Target, a DUF6673 domain-containing protein from Lachnospiraceae: MFEWNKEKFDFNFLNADIMKRFDAAEKTMWDGLSGYEKEHAPDGNLTADGVIAECSIIDTFFDDLFGEGTAGKMFTQEHDLGERVKAVKKLYRLREEQLKGHARAVDDITRLAQGK

Starting nanobody, numbered sequentially along the chain: QVQLQESGGGLVQAGGSLRLSCAASRSDDIIIRMNWYRQPPGMQRELVATIFYSGSTTYADSVKGRFTISRDRARNTVYLQMNSLKPEDTGVYYCNAQGWASDSPRLLNYWGQGTQVTVSS

Structure prediction before any mutation:
């Protein structure tokens, strides 16, 4: 369960359909953000237009992952990049927590299979 | 700030194998993917392989089936297993990490110093 500003979204990264959707949405978001900065902000200094552009890219990421209109429910401030990046980072930490639990379970099974 | 240290390069005959390692320092930065790039002599740096945080991998067409990227999360290390090496695989191999700064919305793009791979015929 992913939560942001009292909104709740189903998120289980160990579900194959969710994993595929996340990986596709992440690739699109990262390519969009890095491509924009390579072309328009190579020193990392964004203009107001750049902040707006990157907010739009992140809004699309959440809409692609959780459905149309998701970003509109999540974010309280129009064109606030900091709010949006914090939400992405929170989601990444939840994904990390889910993957760590799985990795421990797989490692335990592998040890049992090898310890015959 | 993440620091990357490559190792495992060297001289090998065609058909041989090498395993490159990239040890990453611990950091609060959020790394979303790790890449291997290579720079052949007199040419531009090119992407070879990517491993995403999920464990998903992608490869350049020229190395598919011969190279395998993998990760040891406990050691914070990414590997590139290179099999069936060809002279055209010769170059400097660079580890690259992409992600988000921990303390700002800034994107990060870290590079190692590189390790030389030479494949003789």

Nothing here was measured: every structure and every effect on binding is a computed prediction.

## Candidate 1: positions 30, 32 and 107

Q: Is Ile30→Tyr/Ile32→Leu/Leu107→Val predicted to make the association with the target less stable?

A: Yes, far less stable. In the starting design, our first baseline, Ile30 of CDR1 rests on target Lys89 and Tyr92, and Ile32 on target Trp30 and Tyr92. Leu107 of CDR3 lies against target Trp30, Leu33 and Glu37. The candidate cannot be placed reliably on the target. Reshaping these hydrophobic side chains together may spoil the fit, but no single swap can be blamed.

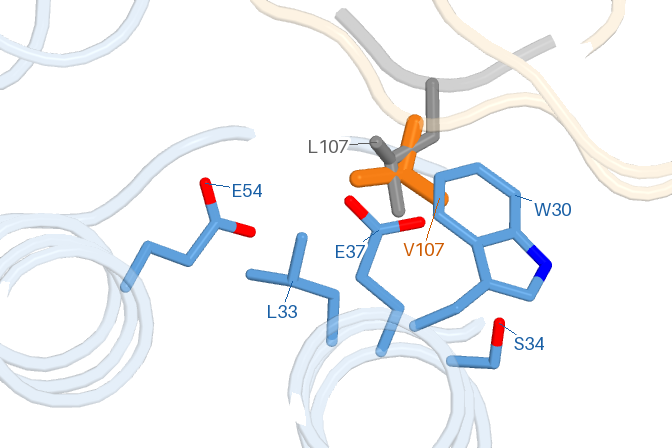
Leu107→Val near target Trp30, Leu33 and Glu37, with the old side chain gray, the new one orange and target residues blue. Dashes in these pictures mark polar contacts in a single prediction; the discussion ignores those that don't recur across predictions.

## Candidate 2: position 102

Q: Is the Ser102→Asp variant expected to bind worse than the baseline?

A: No, they are comparable. Ser102, in CDR3, only grazes target Lys89. Asp102 hydrogen-bonds to that lysine through its backbone and forms a salt bridge with target Arg93. An acid suits these basic neighbors, but surface salt bridges often barely repay the cost of shedding water, which may be the case here. The swap is not kept.

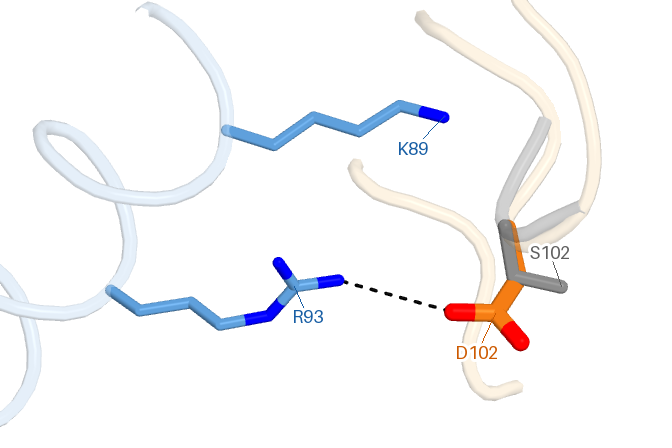
Ser102→Asp beside target Lys89 and Arg93.

## Candidate 3: position 98

Q: Which direction does predicted affinity move with Gln98→Arg?

A: Sharply downward. Gln98, in CDR3, both lies against target Trp30 and hydrogen-bonds to it. With arginine, no dependable binding pose emerges. Glutamine's neutral amide can accept a hydrogen bond from a tryptophan ring, whereas arginine is longer, charged and a donor, so it probably fits this spot poorly. Gln98 stays.

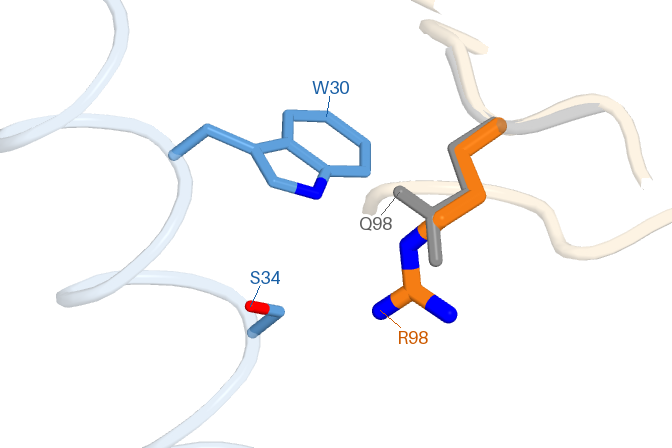
Gln98→Arg, laid onto the baseline's pose, near target Trp30 and Ser34.

## Candidate 4: position 108

Q: Which better describes the Leu108→Met variant: a stronger predicted binder than the baseline, or a weaker one?

A: Neither; it comes out equivalent. Leucine and methionine at this CDR3 position both just brush target Trp30. Exchanging similar hydrophobic side chains at the fringe of the interface seems to matter little, and Leu108 remains.

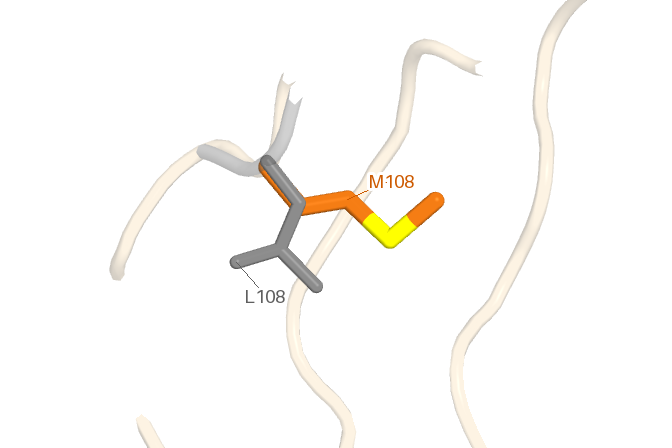
Leu108→Met, with no target residue close enough to be drawn.

## Candidate 5: position 33

Q: Does Arg33→Met improve the modelled complementarity with the target?

A: No, predicted binding is essentially unchanged. Arg33, in CDR1, leans on target Trp30 and forms a salt bridge with target Asp31. Methionine keeps the tryptophan contact and gives up the charge pair. This suggests the salt bridge is dispensable while an uncharged chain covers the ring. The baseline stands.

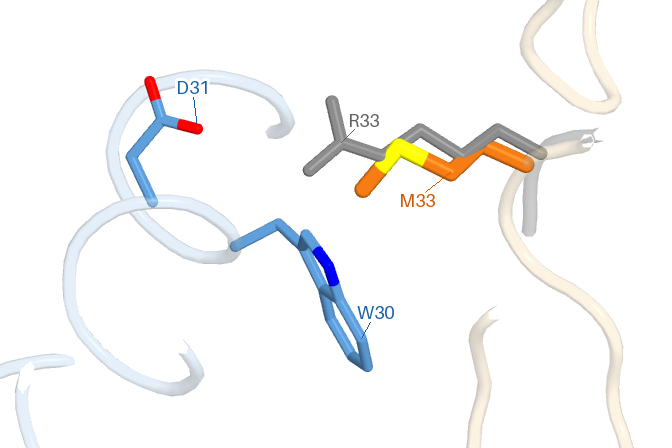
Arg33→Met beside target Trp30 and Asp31.

## Candidate 6: position 33 again

Q: Does Arg33→His make the predicted association less stable?

A: No, stability is about the same. Histidine also loses the salt bridge to target Asp31, while its ring touches target Trp30 and Glu26. Quite different side chains thus serve equally well here, and contact with the target's tryptophan is what they share. Arg33 stays in the baseline.

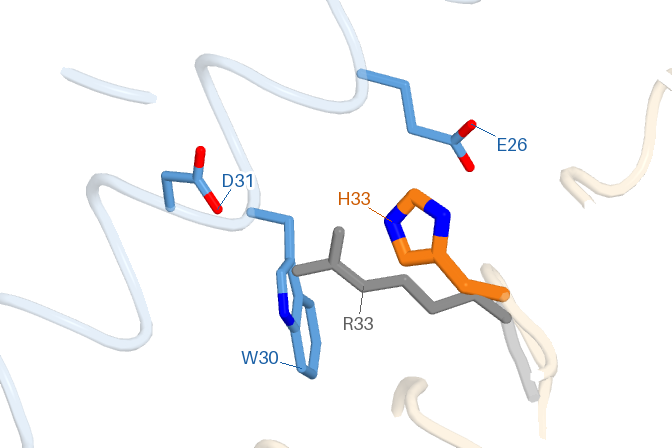
Arg33→His among target Glu26, Trp30 and Asp31.

## Candidate 7: positions 99, 103 and 107

Q: Is the Gly99→Arg/Asp103→Arg/Leu107→Thr variant predicted to bind worse than the baseline?

A: Yes, worse. All three swaps lie in CDR3. In the baseline, Gly99 and Asp103 hardly reach target Trp30 and Lys89, respectively, while Leu107 covers target Trp30, Leu33 and Glu37. The candidate has no trustworthy pose. Crowding at 99, positive charge near the target's lysine and a smaller, polar residue at 107 are all plausible causes, and they cannot be separated.

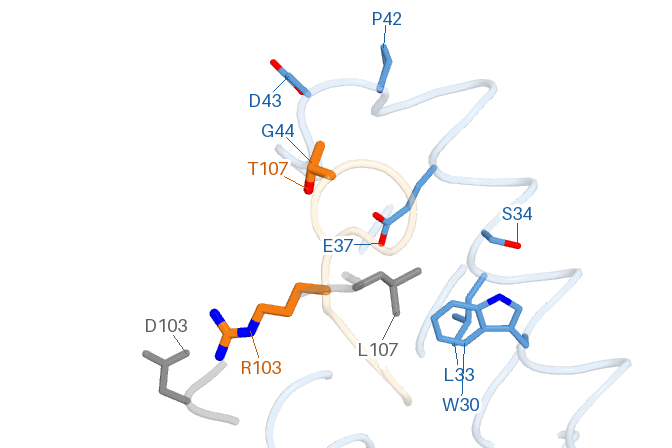
Leu107→Thr and Asp103→Arg, laid onto the baseline's pose, with target residues including Trp30, Leu33, Glu37 and Gly44.

## Candidate 8: position 32

Q: Which way does Ile32→Met move the computed affinity?

A: Nowhere; it stays put. Methionine sits against target Trp30 and Tyr92, as isoleucine does, so either hydrophobic shape seems to suit these rings. Elsewhere, binder Arg33 gains hydrogen bonds to target Ser34 and the backbone of target Trp30, and binder Phe52 meets target Glu26. Meanwhile binder Ile30 leaves target Tyr92, and binder Tyr53 leaves target Arg95 and Leu99. The changes apparently cancel, and Ile32 is retained.

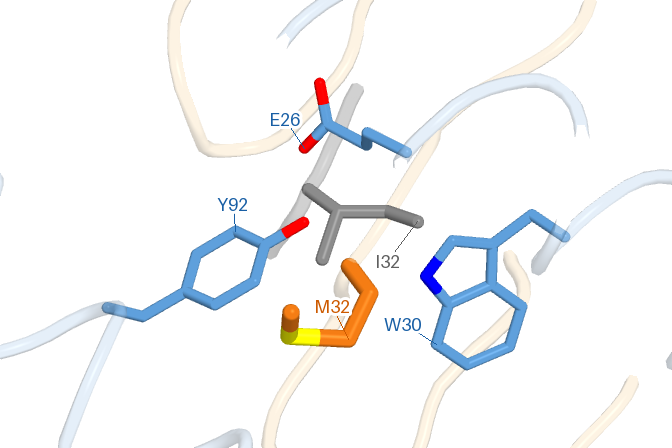
Ile32→Met with target Glu26, Trp30 and Tyr92.

## Candidate 9: position 54

Q: Is the Ser54→Thr variant a stronger or a weaker predicted binder than the baseline?

A: Neither; the two are on a par. Ser54, in CDR2, touches target Phe13 and hydrogen-bonds to target Asp23. Threonine keeps the phenylalanine contact but loses the hydrogen bond, which therefore seems to contribute little. The baseline is unchanged.

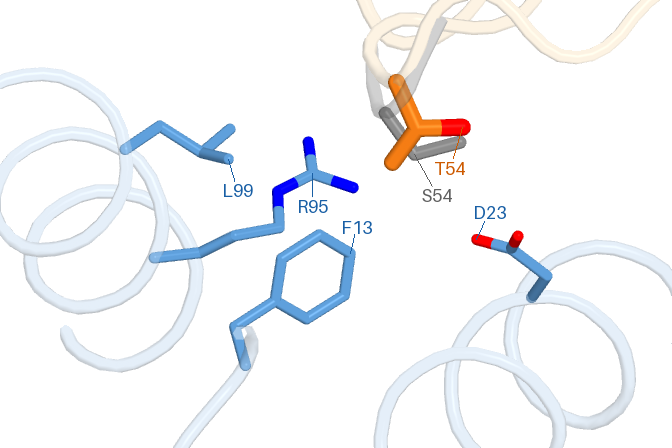
Ser54→Thr near target Phe13 and Asp23.

## Candidate 10: position 54 again

Q: Does Ser54→Gly improve complementarity at the modelled interface?

A: Yes, predicted binding improves greatly. Glycine gives up serine's contacts with target Phe13 and Asp23 and only skims target Arg95. Binder Phe52 now settles against target Glu26 and Trp30, and binder Arg33 hydrogen-bonds to target Ser34. Binder Ile30 loses target Tyr92, and binder Tyr53 loses target Arg95 and Leu99.

Most of these shifts also accompany Ile32→Met, so they do not explain the gain alone. Glycine may let CDR2 bend or approach in a way that serine and threonine hinder. This candidate becomes the baseline.

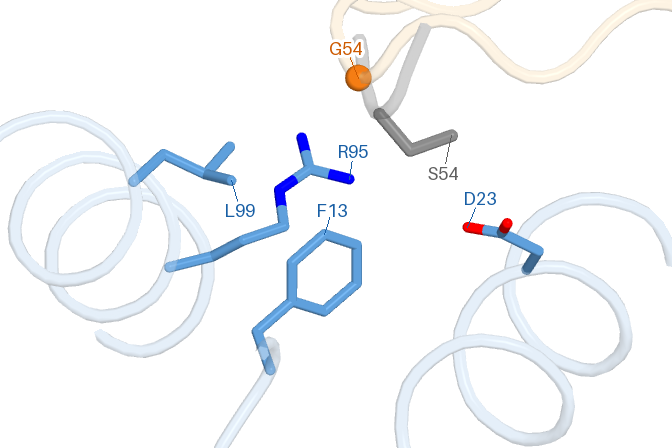
Ser54→Gly with target Phe13, Asp23, Arg95 and Leu99.

## Candidate 11: position 56

Q: Is Ser56→Tyr expected to make the association less stable?

A: No, it becomes more stable. In the current baseline, Ser56 of CDR2 touches only target Asp23. Tyrosine keeps that contact and extends to target Lys27. An aromatic ring can lie along a lysine's hydrocarbon stem, and the extra covered surface probably accounts for the gain. Tyr56 joins Gly54 in the baseline.

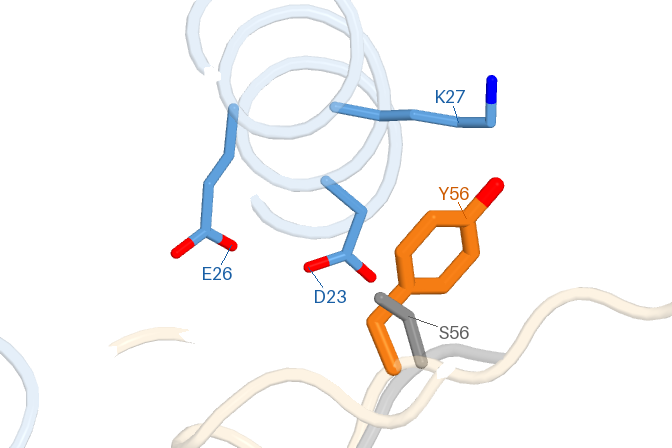
Ser56→Tyr beside target Asp23, Glu26 and Lys27.

## Candidate 12: positions 53, 98 and 105

Q: Is the Tyr53→Asn/Gln98→Tyr/Pro105→Leu variant a worse predicted binder than the baseline?

A: Yes, much worse. In the baseline, Tyr53 of CDR2 contacts target Glu96. In CDR3, Gln98 rests on target Trp30, and Pro105 on target Leu81, Gly82 and Val85. The candidate finds no convincing position on the target. The earlier arginine result makes a bulky residue at 98 a suspect, but the other swaps could matter as much. None is kept.

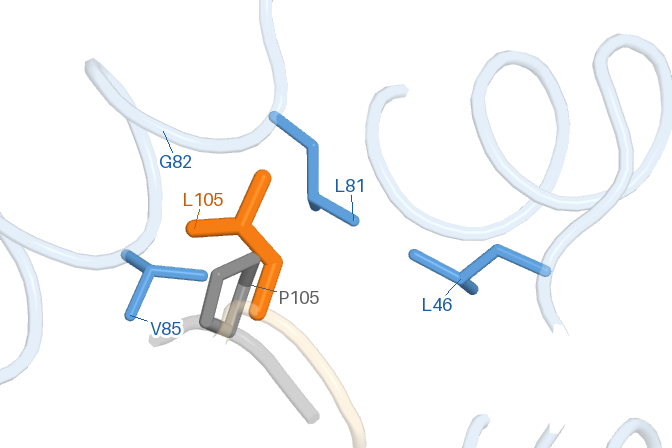
Pro105→Leu near target Leu46, Leu81, Gly82 and Val85.

## Candidate 13: position 105

Q: In which direction does Pro105→Val shift predicted affinity?

A: Downward. Valine still touches target Leu81 and Val85 but loses proline's contact with target Gly82. Because a glycine leaves the helix surface open, proline's compact ring may nestle especially close there. Proline also restrains the backbone and may hold CDR3 in shape, so hydrophobicity alone seems insufficient. Pro105 stays.

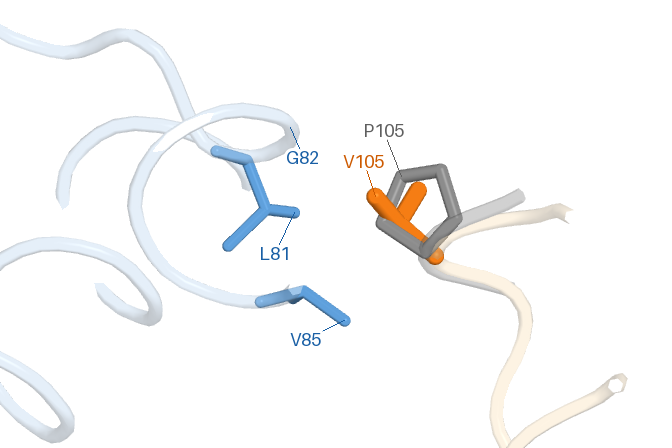
Pro105→Val against target Leu81, Gly82 and Val85.

## Candidate 14: positions 33, 58 and 99

Q: Which better describes Arg33→Ala/Thr58→Arg/Gly99→Ser: a stronger predicted binder than the baseline, or a weaker one?

A: A far weaker one. The baseline's Arg33 lies on target Trp30, hydrogen-bonds to its backbone and pairs with target Asp31. Binder Thr58, in CDR2, touches target Lys27, and binder Gly99 is barely within reach of target Trp30. The candidate's placement is too uncertain to read contacts from. Alanine may leave the tryptophan uncovered, arginine may repel the lysine, or serine may strain CDR3. All three swaps are dropped.

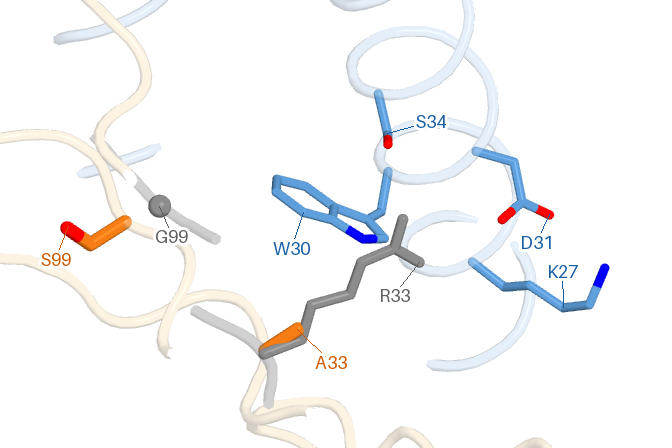
Arg33→Ala and Gly99→Ser with target Lys27, Trp30, Asp31 and Ser34.

## Candidate 15: position 105 again

Q: Does Pro105→His improve the computed fit to the target?

A: No, predicted binding worsens severely. Histidine keeps target Gly82 and Val85 but loses target Leu81. The effects spread: binder Phe52 comes off target Glu26 and Trp30, and binder Tyr56 off target Asp23. New contacts from binder Ile30, Ile32 and Arg33 to target Tyr92, Glu26 and Lys27, respectively, do not compensate. As with valine, losing proline's shape and rigidity is a likely cause, perhaps aggravated by a larger, polar ring on a hydrophobic patch. The baseline holds.

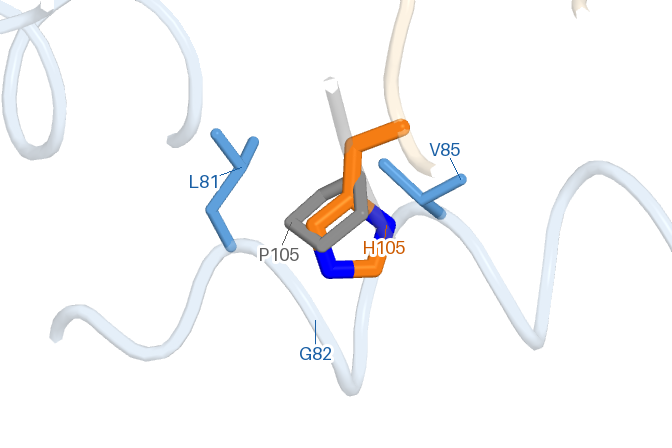
Pro105→His against target Leu81, Gly82 and Val85.

## Candidate 16: position 107

Q: Does Leu107→Ile make the modelled association less stable?

A: No, stability is much the same. Isoleucine keeps leucine's contacts with target Leu33 and Glu37 but no longer reaches target Trp30. A hydrophobic side chain of the same size appears sufficient, even without the tryptophan contact. Leu107 is retained.

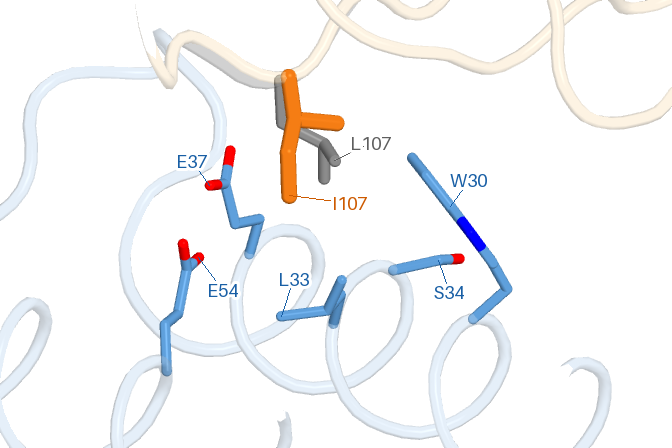
Leu107→Ile near target Trp30, Leu33 and Glu37.

## Candidate 17: positions 30, 33 and 53

Q: Is the Ile30→Leu/Arg33→Thr/Tyr53→Thr variant expected to bind worse than the baseline?

A: No, it is better. Leu30 keeps isoleucine's contact with target Lys89 and adds target Tyr92. Thr33 still touches target Trp30, though arginine's backbone hydrogen bond to that residue and its salt bridge with target Asp31 are gone. Where Tyr53 touched target Glu96, Thr53 tucks against target Glu26 and Tyr92. It hydrogen-bonds to Glu26 through both backbone and side chain, and also to target Arg95.

Elsewhere, binder Ile32 reaches target Glu26, binder Trp100 reaches target Met29, and binder Gln98 regains its hydrogen bond to target Trp30. Binder Phe52 loses target Trp30, and binder Tyr56 loses target Asp23. Threonine's hydroxyl, able to donate and accept hydrogen bonds, is well suited to the charged neighbors of position 53, but the credit belongs to the swaps as a set. All three are carried forward.

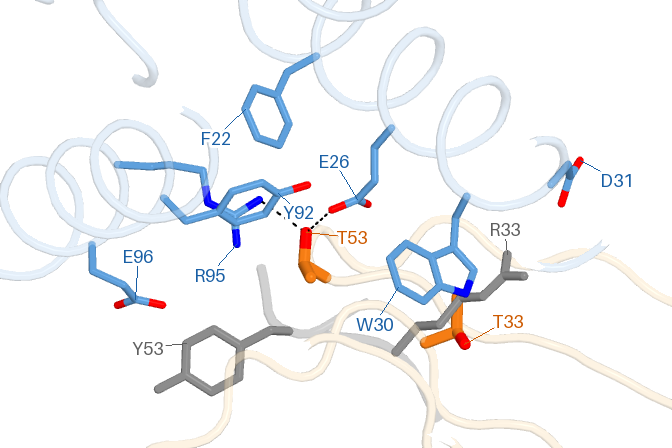
Tyr53→Thr and Arg33→Thr with target residues including Glu26, Trp30, Asp31, Tyr92 and Arg95.

## What the predictions favor

Candidate 17 is the best design overall, carrying Ile30→Leu/Arg33→Thr/Tyr53→Thr/Ser54→Gly/Ser56→Tyr. Its interface is modelled with confidence, and it is predicted to bind far better than the starting nanobody.

Final sequence: QVQLQESGGGLVQAGGSLRLSCAASRSDDLIITMNWYRQPPGMQRELVATIFTGGYTTYADSVKGRFTISRDRARNTVYLQMNSLKPEDTGVYYCNAQGWASDSPRLLNYWGQGTQVTVSS

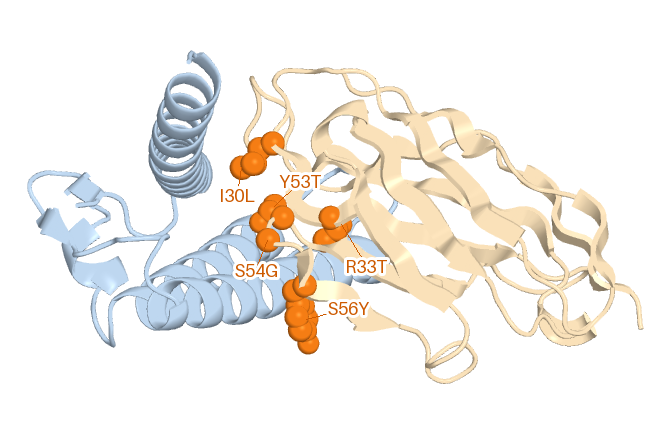
The whole final complex, with the target pale blue, the binder pale orange and side chains that differ from the start as orange spheres.

The predictions favor a binder that surrounds Trp30 on the target's helical face. Binder Trp100 spans target Met29, Trp30, Leu33, Val85, Val88 and Lys89 and looks like the central anchor, although it is never swapped. Around it, the binder does well with medium-sized hydrophobic residues at 30, 32 and 107, glutamine at 98 and proline at 105. Position 33 tolerates varied side chains that touch the target's tryptophan. The CDR3 backbone at 101, 102 and 104 hydrogen-bonds to target Lys89, and binder Arg106 bonds to the backbone of target Gly44.

In CDR2, the predictions favor glycine at 54 and tyrosine at 56, each supported by a single swap. Tyr56 and Phe52 lie against target Lys27. A small hydroxyl-bearing residue at 53 suits target Glu26 and Arg95, though that evidence comes from a combined change.

They argue against replacing binder Pro105 or putting arginine at 98, and more tentatively against replacing Gly99 or shrinking Leu107, which are tested only alongside other swaps. Salt bridges to target Asp31 or Arg93 bring little predicted benefit, so close packing and a well-fitting loop shape deserve priority over added charge pairs.